# Reworking a nanobody against a LytTR-family regulator, one step at a time

The target here is a LytTR family transcriptional regulator from Prevotella sp. P2-180, possibly just one domain of it. Proteins of this family typically bind DNA through their LytTR domain.

Target sequence: MQTNISFSTYNEMYIVDCEKVIYLEADDHYTHVHYLTGAHFMVPFGLSEVMSSVDNVLSNDSFLLRLGRKYVVNLRAVFHVNTVKQVLVLSDNHGNSYSLNLPKATLRQLIDIMSEKTAHRQV

The binder is a nanobody of 116 residues, numbered straight along the chain rather than by an antibody scheme.

Starting design: QVQLVESGGGLVQPGGRLRLSCAASGFDLEPERMQWYRQSPGTERELVAAIRSYSGKTDYGDSVKGRFTISRDNAKTTVYLEMNSLKPEDTATYYCSAGIVGINYWGRGTQVTVSS

In the model, all three binding loops touch the target. In CDR1, Asp28 and Leu29 each form a backbone hydrogen bond to the target's Gln109; Asp28 also rests on the target's Ala105, Leu29 sits against its Leu67 and Leu110, and Arg33 reaches its Asn60. In CDR2, Arg52, Tyr54 and Ser55 gather around the target's Asp55, with Tyr54 also covering its Met51 and Arg66. In CDR3, Ile100 meets the target's Ile113, Val101 lies against its Leu65 and Leu75, Gly102 pairs backbone to backbone with its Asn60, and Ile103 touches its Glu116 and Lys117.

Nothing below was measured: the structures, and every verdict of gain, loss or no change, are computational estimates. Each step is compared with the best design so far.

## 1. p.Arg52Asn/p.Tyr54Thr

The p.Arg52Asn/p.Tyr54Thr variant was scored against the best design so far, and its predicted binding was judged far worse. It was not kept. Arg52 had rested on the target's Asp55, while Tyr54 had covered the target's Met51, Asp55 and Arg66. Both replacements are smaller, and Asn52 also gives up a positive charge beside an acidic residue, which may be why the model could no longer place the binder reliably. The two effects can't be separated here.

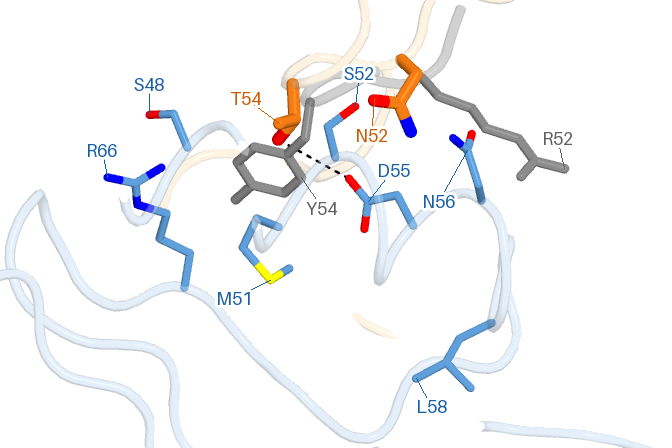
Close-up of p.Tyr54Thr and p.Arg52Asn, old side chains in gray and new ones in orange, with target residues including Met51, Asp55 and Arg66 in blue. In every panel, a dashed line is a polar contact in that particular model; the discussion ignores those that don't recur across predictions.

## 2. p.Phe27Trp/p.Val101Asp

As for p.Phe27Trp/p.Val101Asp, the binder was predicted to end up binding far worse, so the best design so far stayed as it was. Phe27 had only grazed the target's Gln109. Val101 had more to lose: it sat against the target's Leu65 and Leu75. An acidic side chain is a poor match for those two leucines, a plausible reason for the result, but the model gave no dependable placement to check it against, and Trp27 changed at the same time.

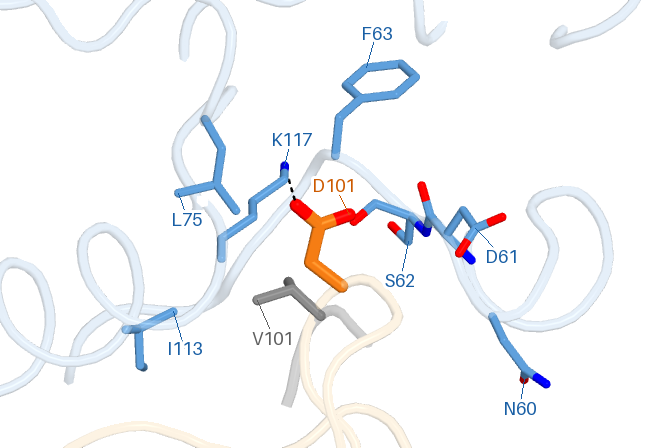
Close-up of p.Val101Asp with target residues including Leu75, Ile113 and Lys117.

## 3. p.Asp28Phe

Introduced into this binder, p.Asp28Phe was predicted to be an improvement for binding, and it was carried forward. Asp28 had touched the target's Ala105 and used its backbone to hydrogen-bond Gln109. Phe28 kept both and added side-chain contact with Gln109. Nearby, Gly26 gained a backbone hydrogen bond to Gln109, and Leu29 exchanged contact with the target's Leu67 for contact with its Leu65. The likely reason is that a large nonpolar ring suits the surface around Ala105 better than a charged group does.

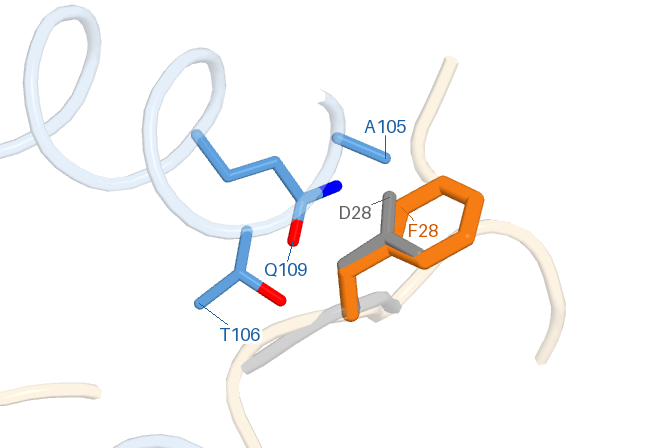
Close-up of p.Asp28Phe with the target's Ala105, Thr106 and Gln109.

## 4. p.Arg33Thr/p.Tyr105Phe

The short version for p.Arg33Thr/p.Tyr105Phe: likely better binding. Both replacements were carried forward. Arg33 had hydrogen-bonded to the target's Asn60, and Thr33 made no lasting contact at all. Phe105, in turn, settled against the target's Ile113, which Tyr105 had scarcely reached; losing the polar hydroxyl may help there. Arg52 also changed its hold on the target's Asp55, from a hydrogen bond with the backbone to a salt bridge. Which replacement deserves the credit is unknown.

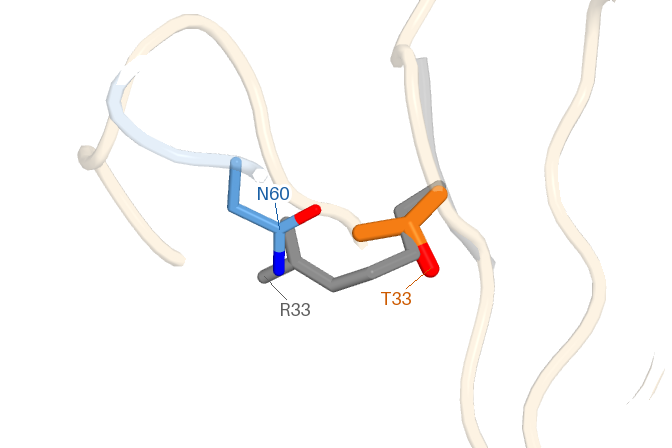
Close-up of p.Arg33Thr with the target's Asn60.

## 5. p.Gly26Leu/p.Arg52Pro

The p.Gly26Leu/p.Arg52Pro pair likely disfavored complex formation, and by a large margin. It was dropped. Leu26 lost the backbone hydrogen bond that Gly26 had made to the target's Gln109, and Phe28 lost its contacts with Ala105 and Gln109. New backbone hydrogen bonds from Gln1 and Ser25 did not make up for this in the prediction. Pro52, which carries no charge, could not keep Arg52's salt bridge with the target's Asp55. Either replacement could be to blame.

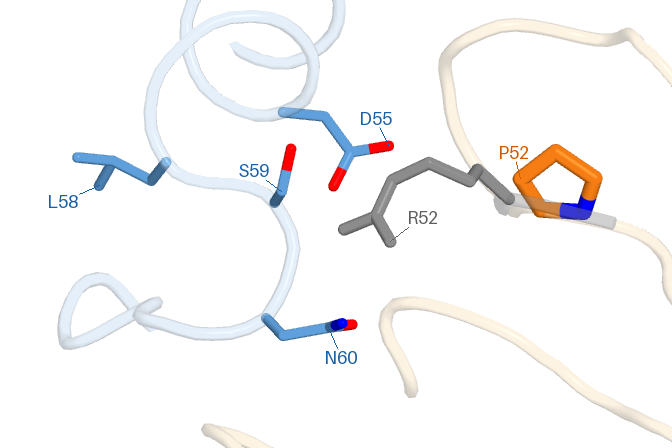
Close-up of p.Arg52Pro with the target's Asp55, Leu58, Ser59 and Asn60.

## 6. p.Phe27Tyr/p.Asn104Lys

The p.Phe27Tyr/p.Asn104Lys variant was scored next, and its predicted binding was judged far worse than that of the best design so far, which therefore stood. Tyr27 actually gained contact with the target's Gln109, including a backbone hydrogen bond. Its neighbors paid for it: Gly26 lost its own bond to Gln109, Phe28 came away from Ala105, and Leu29 from Leu65. Position 104 touched nothing lasting before or after. The loop seems to have shifted to a less favorable arrangement, though the pair leaves the cause open.

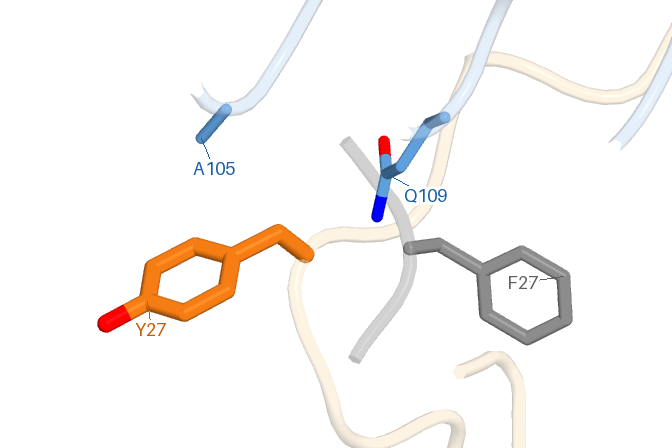
Close-up of p.Phe27Tyr with the target's Ala105 and Gln109.

## 7. p.Leu29Ile/p.Val101Ala

As for p.Leu29Ile/p.Val101Ala, the binder was predicted to end up binding better, and both replacements were carried forward. Ile29 kept its backbone hydrogen bond to the target's Gln109 and its contact with Leu65, Gln109 and Leu110, gaining Leu67 while losing Ile113. Ala101 kept only its backbone hydrogen bond to the target's Lys117, giving up side-chain contact with Leu65, Leu75 and Lys117. Glu32 and Ile100 moved onto Leu65, while Ile103 and Phe105 left Ile113. With contacts both won and lost, the interface doesn't clearly explain the gain.

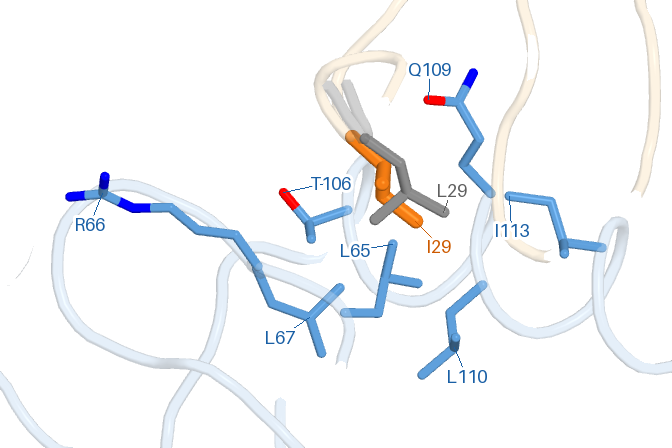
Close-up of p.Leu29Ile with target residues including Leu65, Leu67, Gln109 and Leu110.

## 8. p.Ile29Ala/p.Ile100Leu

Introduced into this binder, p.Ile29Ala/p.Ile100Leu was predicted to be a severe setback for binding, and it was not kept. Ile29 had been nestled among the target's Leu65, Leu67, Gln109 and Leu110, and Ile100 against its Leu65 and Ile113. Alanine is much smaller and would cover less of that nonpolar surface, a likely contributor. Leucine is about the same size as isoleucine, so its share is harder to guess, and no reliable placement emerged to settle the matter.

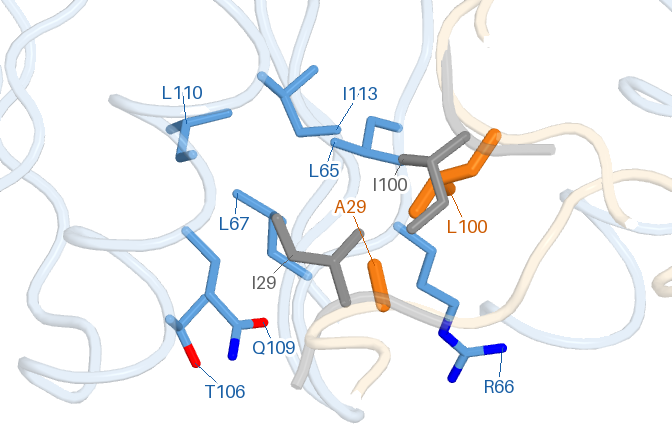
Close-up of p.Ile29Ala and p.Ile100Leu with target residues including Leu65, Leu67, Leu110 and Ile113.

## 9. p.Ser55Asn

The short version for p.Ser55Asn: likely no change. The best design so far was left alone. Ser55 had held the target's Asp55 through its backbone and its side chain. Asn55 kept the backbone hydrogen bond and the contact, but its side chain bonded to the target's Asn56 instead. One polar group replaced another and one hydrogen bond was traded for another, which fits a neutral result.

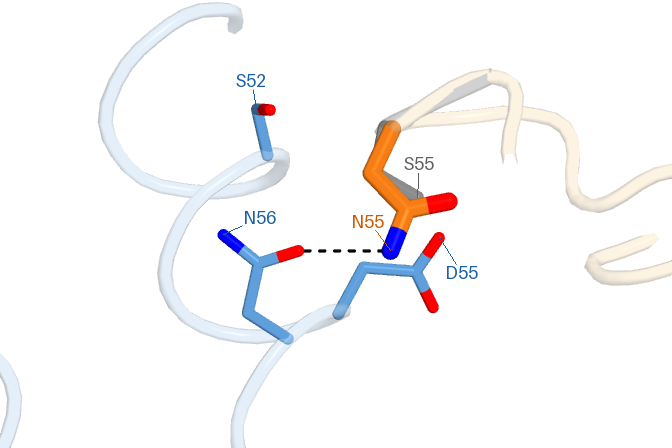
Close-up of p.Ser55Asn with the target's Ser52, Asp55 and Asn56.

## 10. p.Phe28Leu

On its own, p.Phe28Leu likely disfavored complex formation, so Phe28 stayed. The contacts alone would not have suggested this. Leu28 still touched the target's Ala105 and Gln109, kept the backbone hydrogen bond to Gln109, and even added Thr106. Both side chains are nonpolar, so the missing aromatic ring is the obvious suspect, but that is an inference.

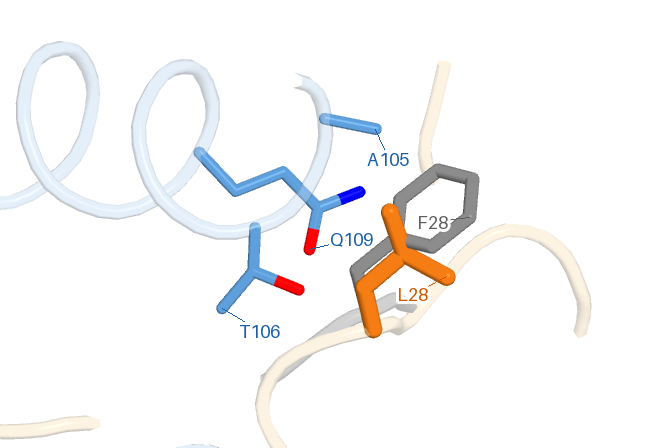
Close-up of p.Phe28Leu with the target's Ala105, Thr106 and Gln109.

## 11. p.Tyr54Arg

The p.Tyr54Arg variant was scored against the best design so far, and its predicted binding was judged worse. Tyr54 was retained. Arg54 formed a salt bridge with the target's Asp55, but it also brought its positive charge close to the target's Arg66. Meanwhile Arg52 lost its own salt bridge with Asp55, and the backbone hydrogen bonds from positions 54 and 55 disappeared. Repulsion from Arg66, plus two arginines competing for one aspartate, probably outweighed the new attraction.

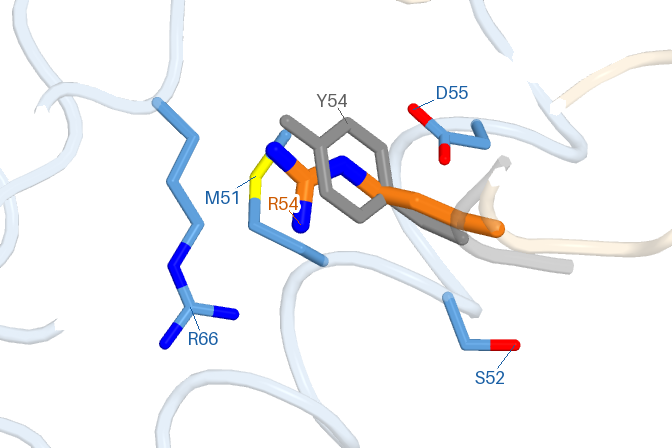
Close-up of p.Tyr54Arg with the target's Met51, Ser52, Asp55 and Arg66.

## 12. p.Arg52Asn

As for p.Arg52Asn, this time alone, the binder was predicted to end up binding worse, and Arg52 stayed. Arg52 had paired its charge with the target's Asp55 and hydrogen-bonded to Asn60. Asn52 managed only a hydrogen bond to Asp55, and Tyr54 and Ser55 lost their backbone bonds to that same residue. A new bond from Lys57 to the target's Asn56 did not compensate. Losing a positive charge opposite an acidic residue is the likely reason.

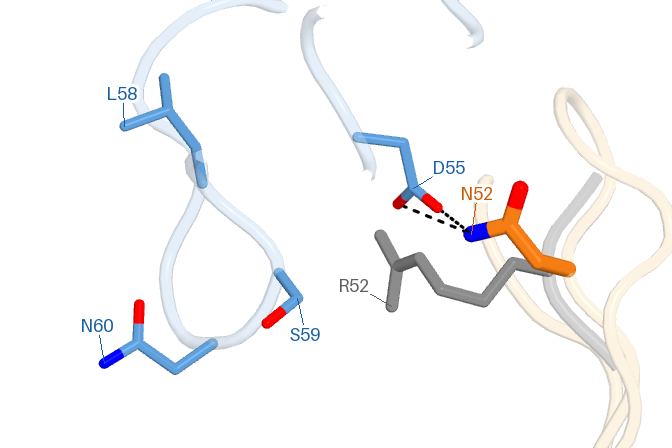
Close-up of p.Arg52Asn with the target's Asp55, Leu58, Ser59 and Asn60.

## 13. p.Phe27Trp

Introduced into this binder by itself, p.Phe27Trp was predicted to be a setback for binding, and it was not carried forward. Trp27 grazed the target's Gln109 just as Phe27 had. Ile29 even picked up the target's Thr106 and Ile113, and Ile103 picked up Ile113. Nothing in these contacts explains the loss.

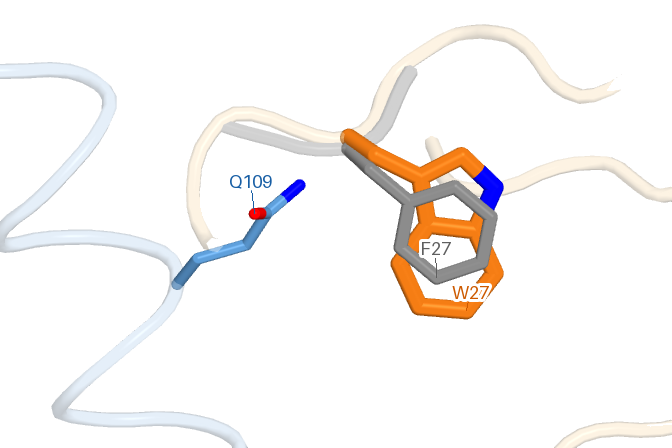
Close-up of p.Phe27Trp with the target's Gln109.

## 14. p.Phe28Arg/p.Tyr54Arg

The short version for p.Phe28Arg/p.Tyr54Arg: likely far worse binding. Neither replacement was kept. Arg28 retained the listed contacts of Phe28 with the target's Ala105 and Gln109. Arg54 again made a salt bridge with the target's Asp55 but lost contact with Arg66, and Ser55 let go of Asp55 entirely. Since p.Tyr54Arg alone had been predicted worse by a smaller margin, swapping the nonpolar ring at 28 for a charge probably added to the cost.

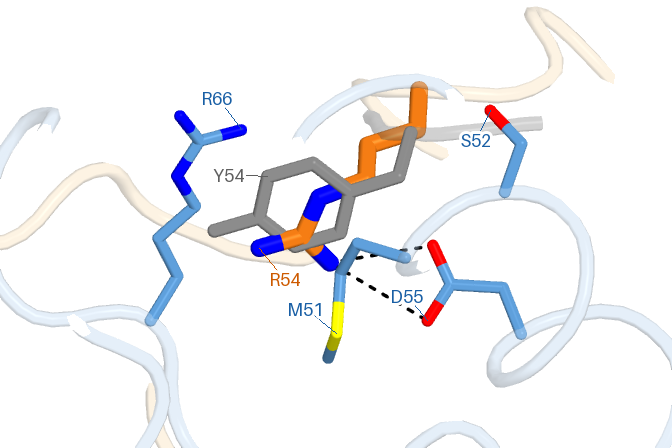
Close-up of p.Tyr54Arg with the target's Met51, Ser52, Asp55 and Arg66.

## 15. p.Ser53Thr/p.Ser55Arg

The p.Ser53Thr/p.Ser55Arg pair likely left complex formation about as it was, and the best design so far did not change. Arg55 gained a salt bridge with the target's Asp55 and reached its Ser52 and Asn56. Against that, the hydrogen bonds of Ser55 were gone, Tyr54 lost its backbone bond to Asp55, and Arg52 lost some of its contact there. The new charge pairing may simply have offset those losses. Position 53 made little contact either way.

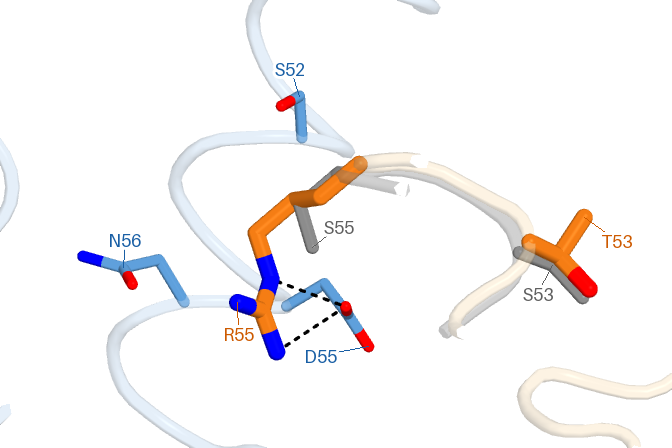
Close-up of p.Ser55Arg and p.Ser53Thr with the target's Ser52, Asp55 and Asn56.

## 16. p.Phe28Thr/p.Thr33Glu

The p.Phe28Thr/p.Thr33Glu variant was scored against the best design so far, and its predicted binding was judged worse. It was set aside. Thr28 made more hydrogen bonds than Phe28 had, with its side chain reaching the target's Gln109 and the backbone of Ala105. Glu33, like Thr33, had no lasting contact. The small, polar threonine may cost more in lost nonpolar surface than its hydrogen bonds return, though Glu33 can't be ruled out as a cause.

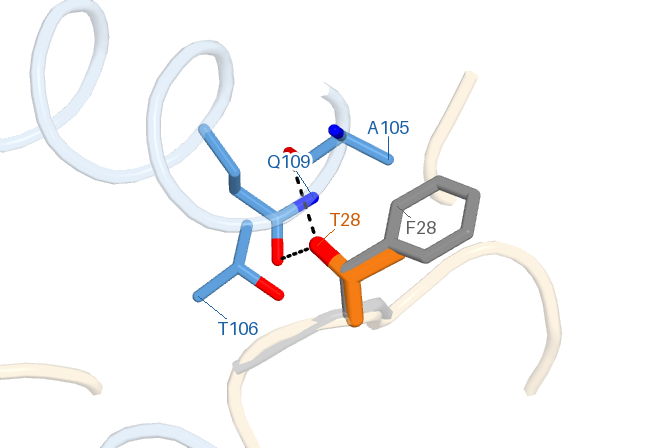
Close-up of p.Phe28Thr with the target's Ala105, Thr106 and Gln109.

## 17. p.Phe28Leu/p.Ser53Leu

As for p.Phe28Leu/p.Ser53Leu, the binder was predicted to end up binding worse, and neither replacement was kept. Leu28 behaved as it had alone, touching the target's Ala105, Thr106 and Gln109. Leu53 only brushed the target's Asp55, as Ser53 had, while Tyr54 lost its backbone bond to that residue. Because p.Phe28Leu was already unfavorable by itself, the result says little about Leu53.

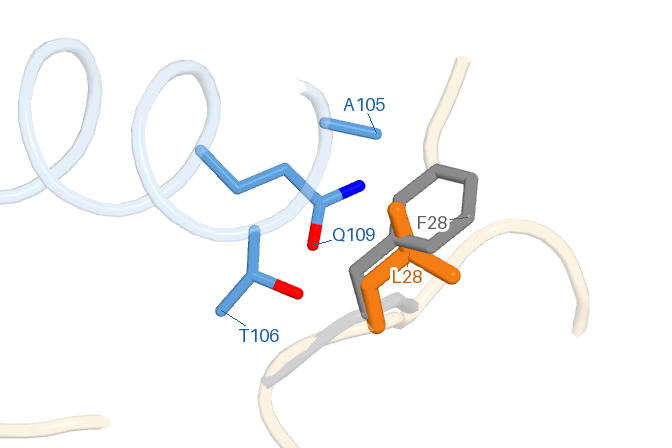
Close-up of p.Phe28Leu with the target's Ala105, Thr106 and Gln109.

## 18. p.Phe28Leu/p.Ala101Asp

Introduced into this binder, p.Phe28Leu/p.Ala101Asp was predicted to be a severe setback for binding, and it was rejected. Asp101 formed a salt bridge with the target's Lys117, kept the backbone hydrogen bond there and touched Leu75. Yet the predicted loss was larger than for p.Phe28Leu alone, so Asp101 probably added to it. Placing a charge against nonpolar Leu75 may cost more than the salt bridge returns.

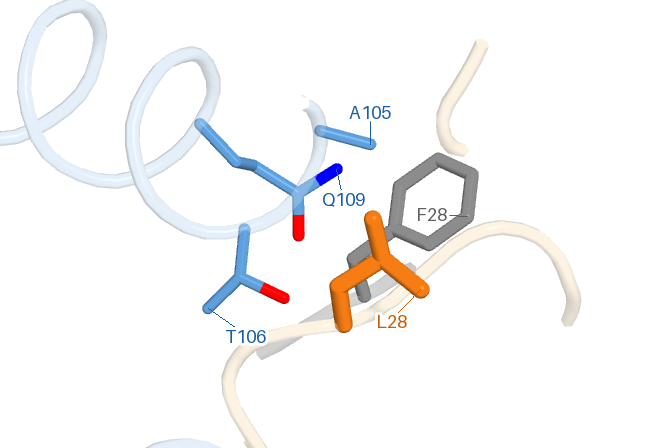
Close-up of p.Phe28Leu with the target's Ala105, Thr106 and Gln109.

## The final design

The overall best is the design from step 7, carrying p.Asp28Phe, p.Leu29Ile, p.Arg33Thr, p.Val101Ala and p.Tyr105Phe. It is predicted to bind far better than the starting design, with a confidently modelled interface.

Final design: QVQLVESGGGLVQPGGRLRLSCAASGFFIEPETMQWYRQSPGTERELVAAIRSYSGKTDYGDSVKGRFTISRDNAKTTVYLEMNSLKPEDTATYYCSAGIAGINFWGRGTQVTVSS

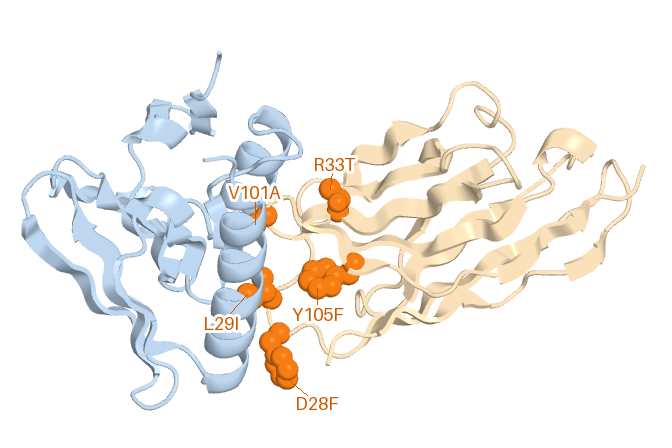
The whole final complex, with the target in pale blue, the binder in pale orange, and the side chains that differ from the start as orange spheres.

## What this target wants from a binder

At position 28, the predictions favor phenylalanine, beside the target's Ala105 and Gln109. Aspartate and leucine each fared worse in direct comparisons, and threonine and arginine did so in pairs. Listed contacts were a poor guide here, since leucine and threonine both gained some.

Position 29 faces the target's Leu65, Leu67 and Leu110 and appears to need a bulky nonpolar side chain. Isoleucine came out ahead of leucine and alanine far behind, but always alongside another replacement. Position 27 is best left as phenylalanine: tryptophan was unfavorable alone, and tyrosine was in a pair.

Around the target's Asp55, the predictions favor arginine at 52, where a positive charge has an acidic partner, and tyrosine at 54, where arginine meets the target's Arg66. Position 55 is more tolerant: asparagine was neutral, as was arginine when paired with threonine at 53.

In CDR3, a small nonpolar residue at 101 looks suitable, while aspartate there is best avoided; both designs carrying it fared far worse, though never with aspartate as the only change. Phenylalanine at 105 and threonine at 33 arrived together in a favorable step, so their separate merits remain open.

The broader lesson is that a new salt bridge or hydrogen bond is not a gain in itself. In these predictions, it helped little when it displaced nonpolar contact or disturbed neighbors already holding the target.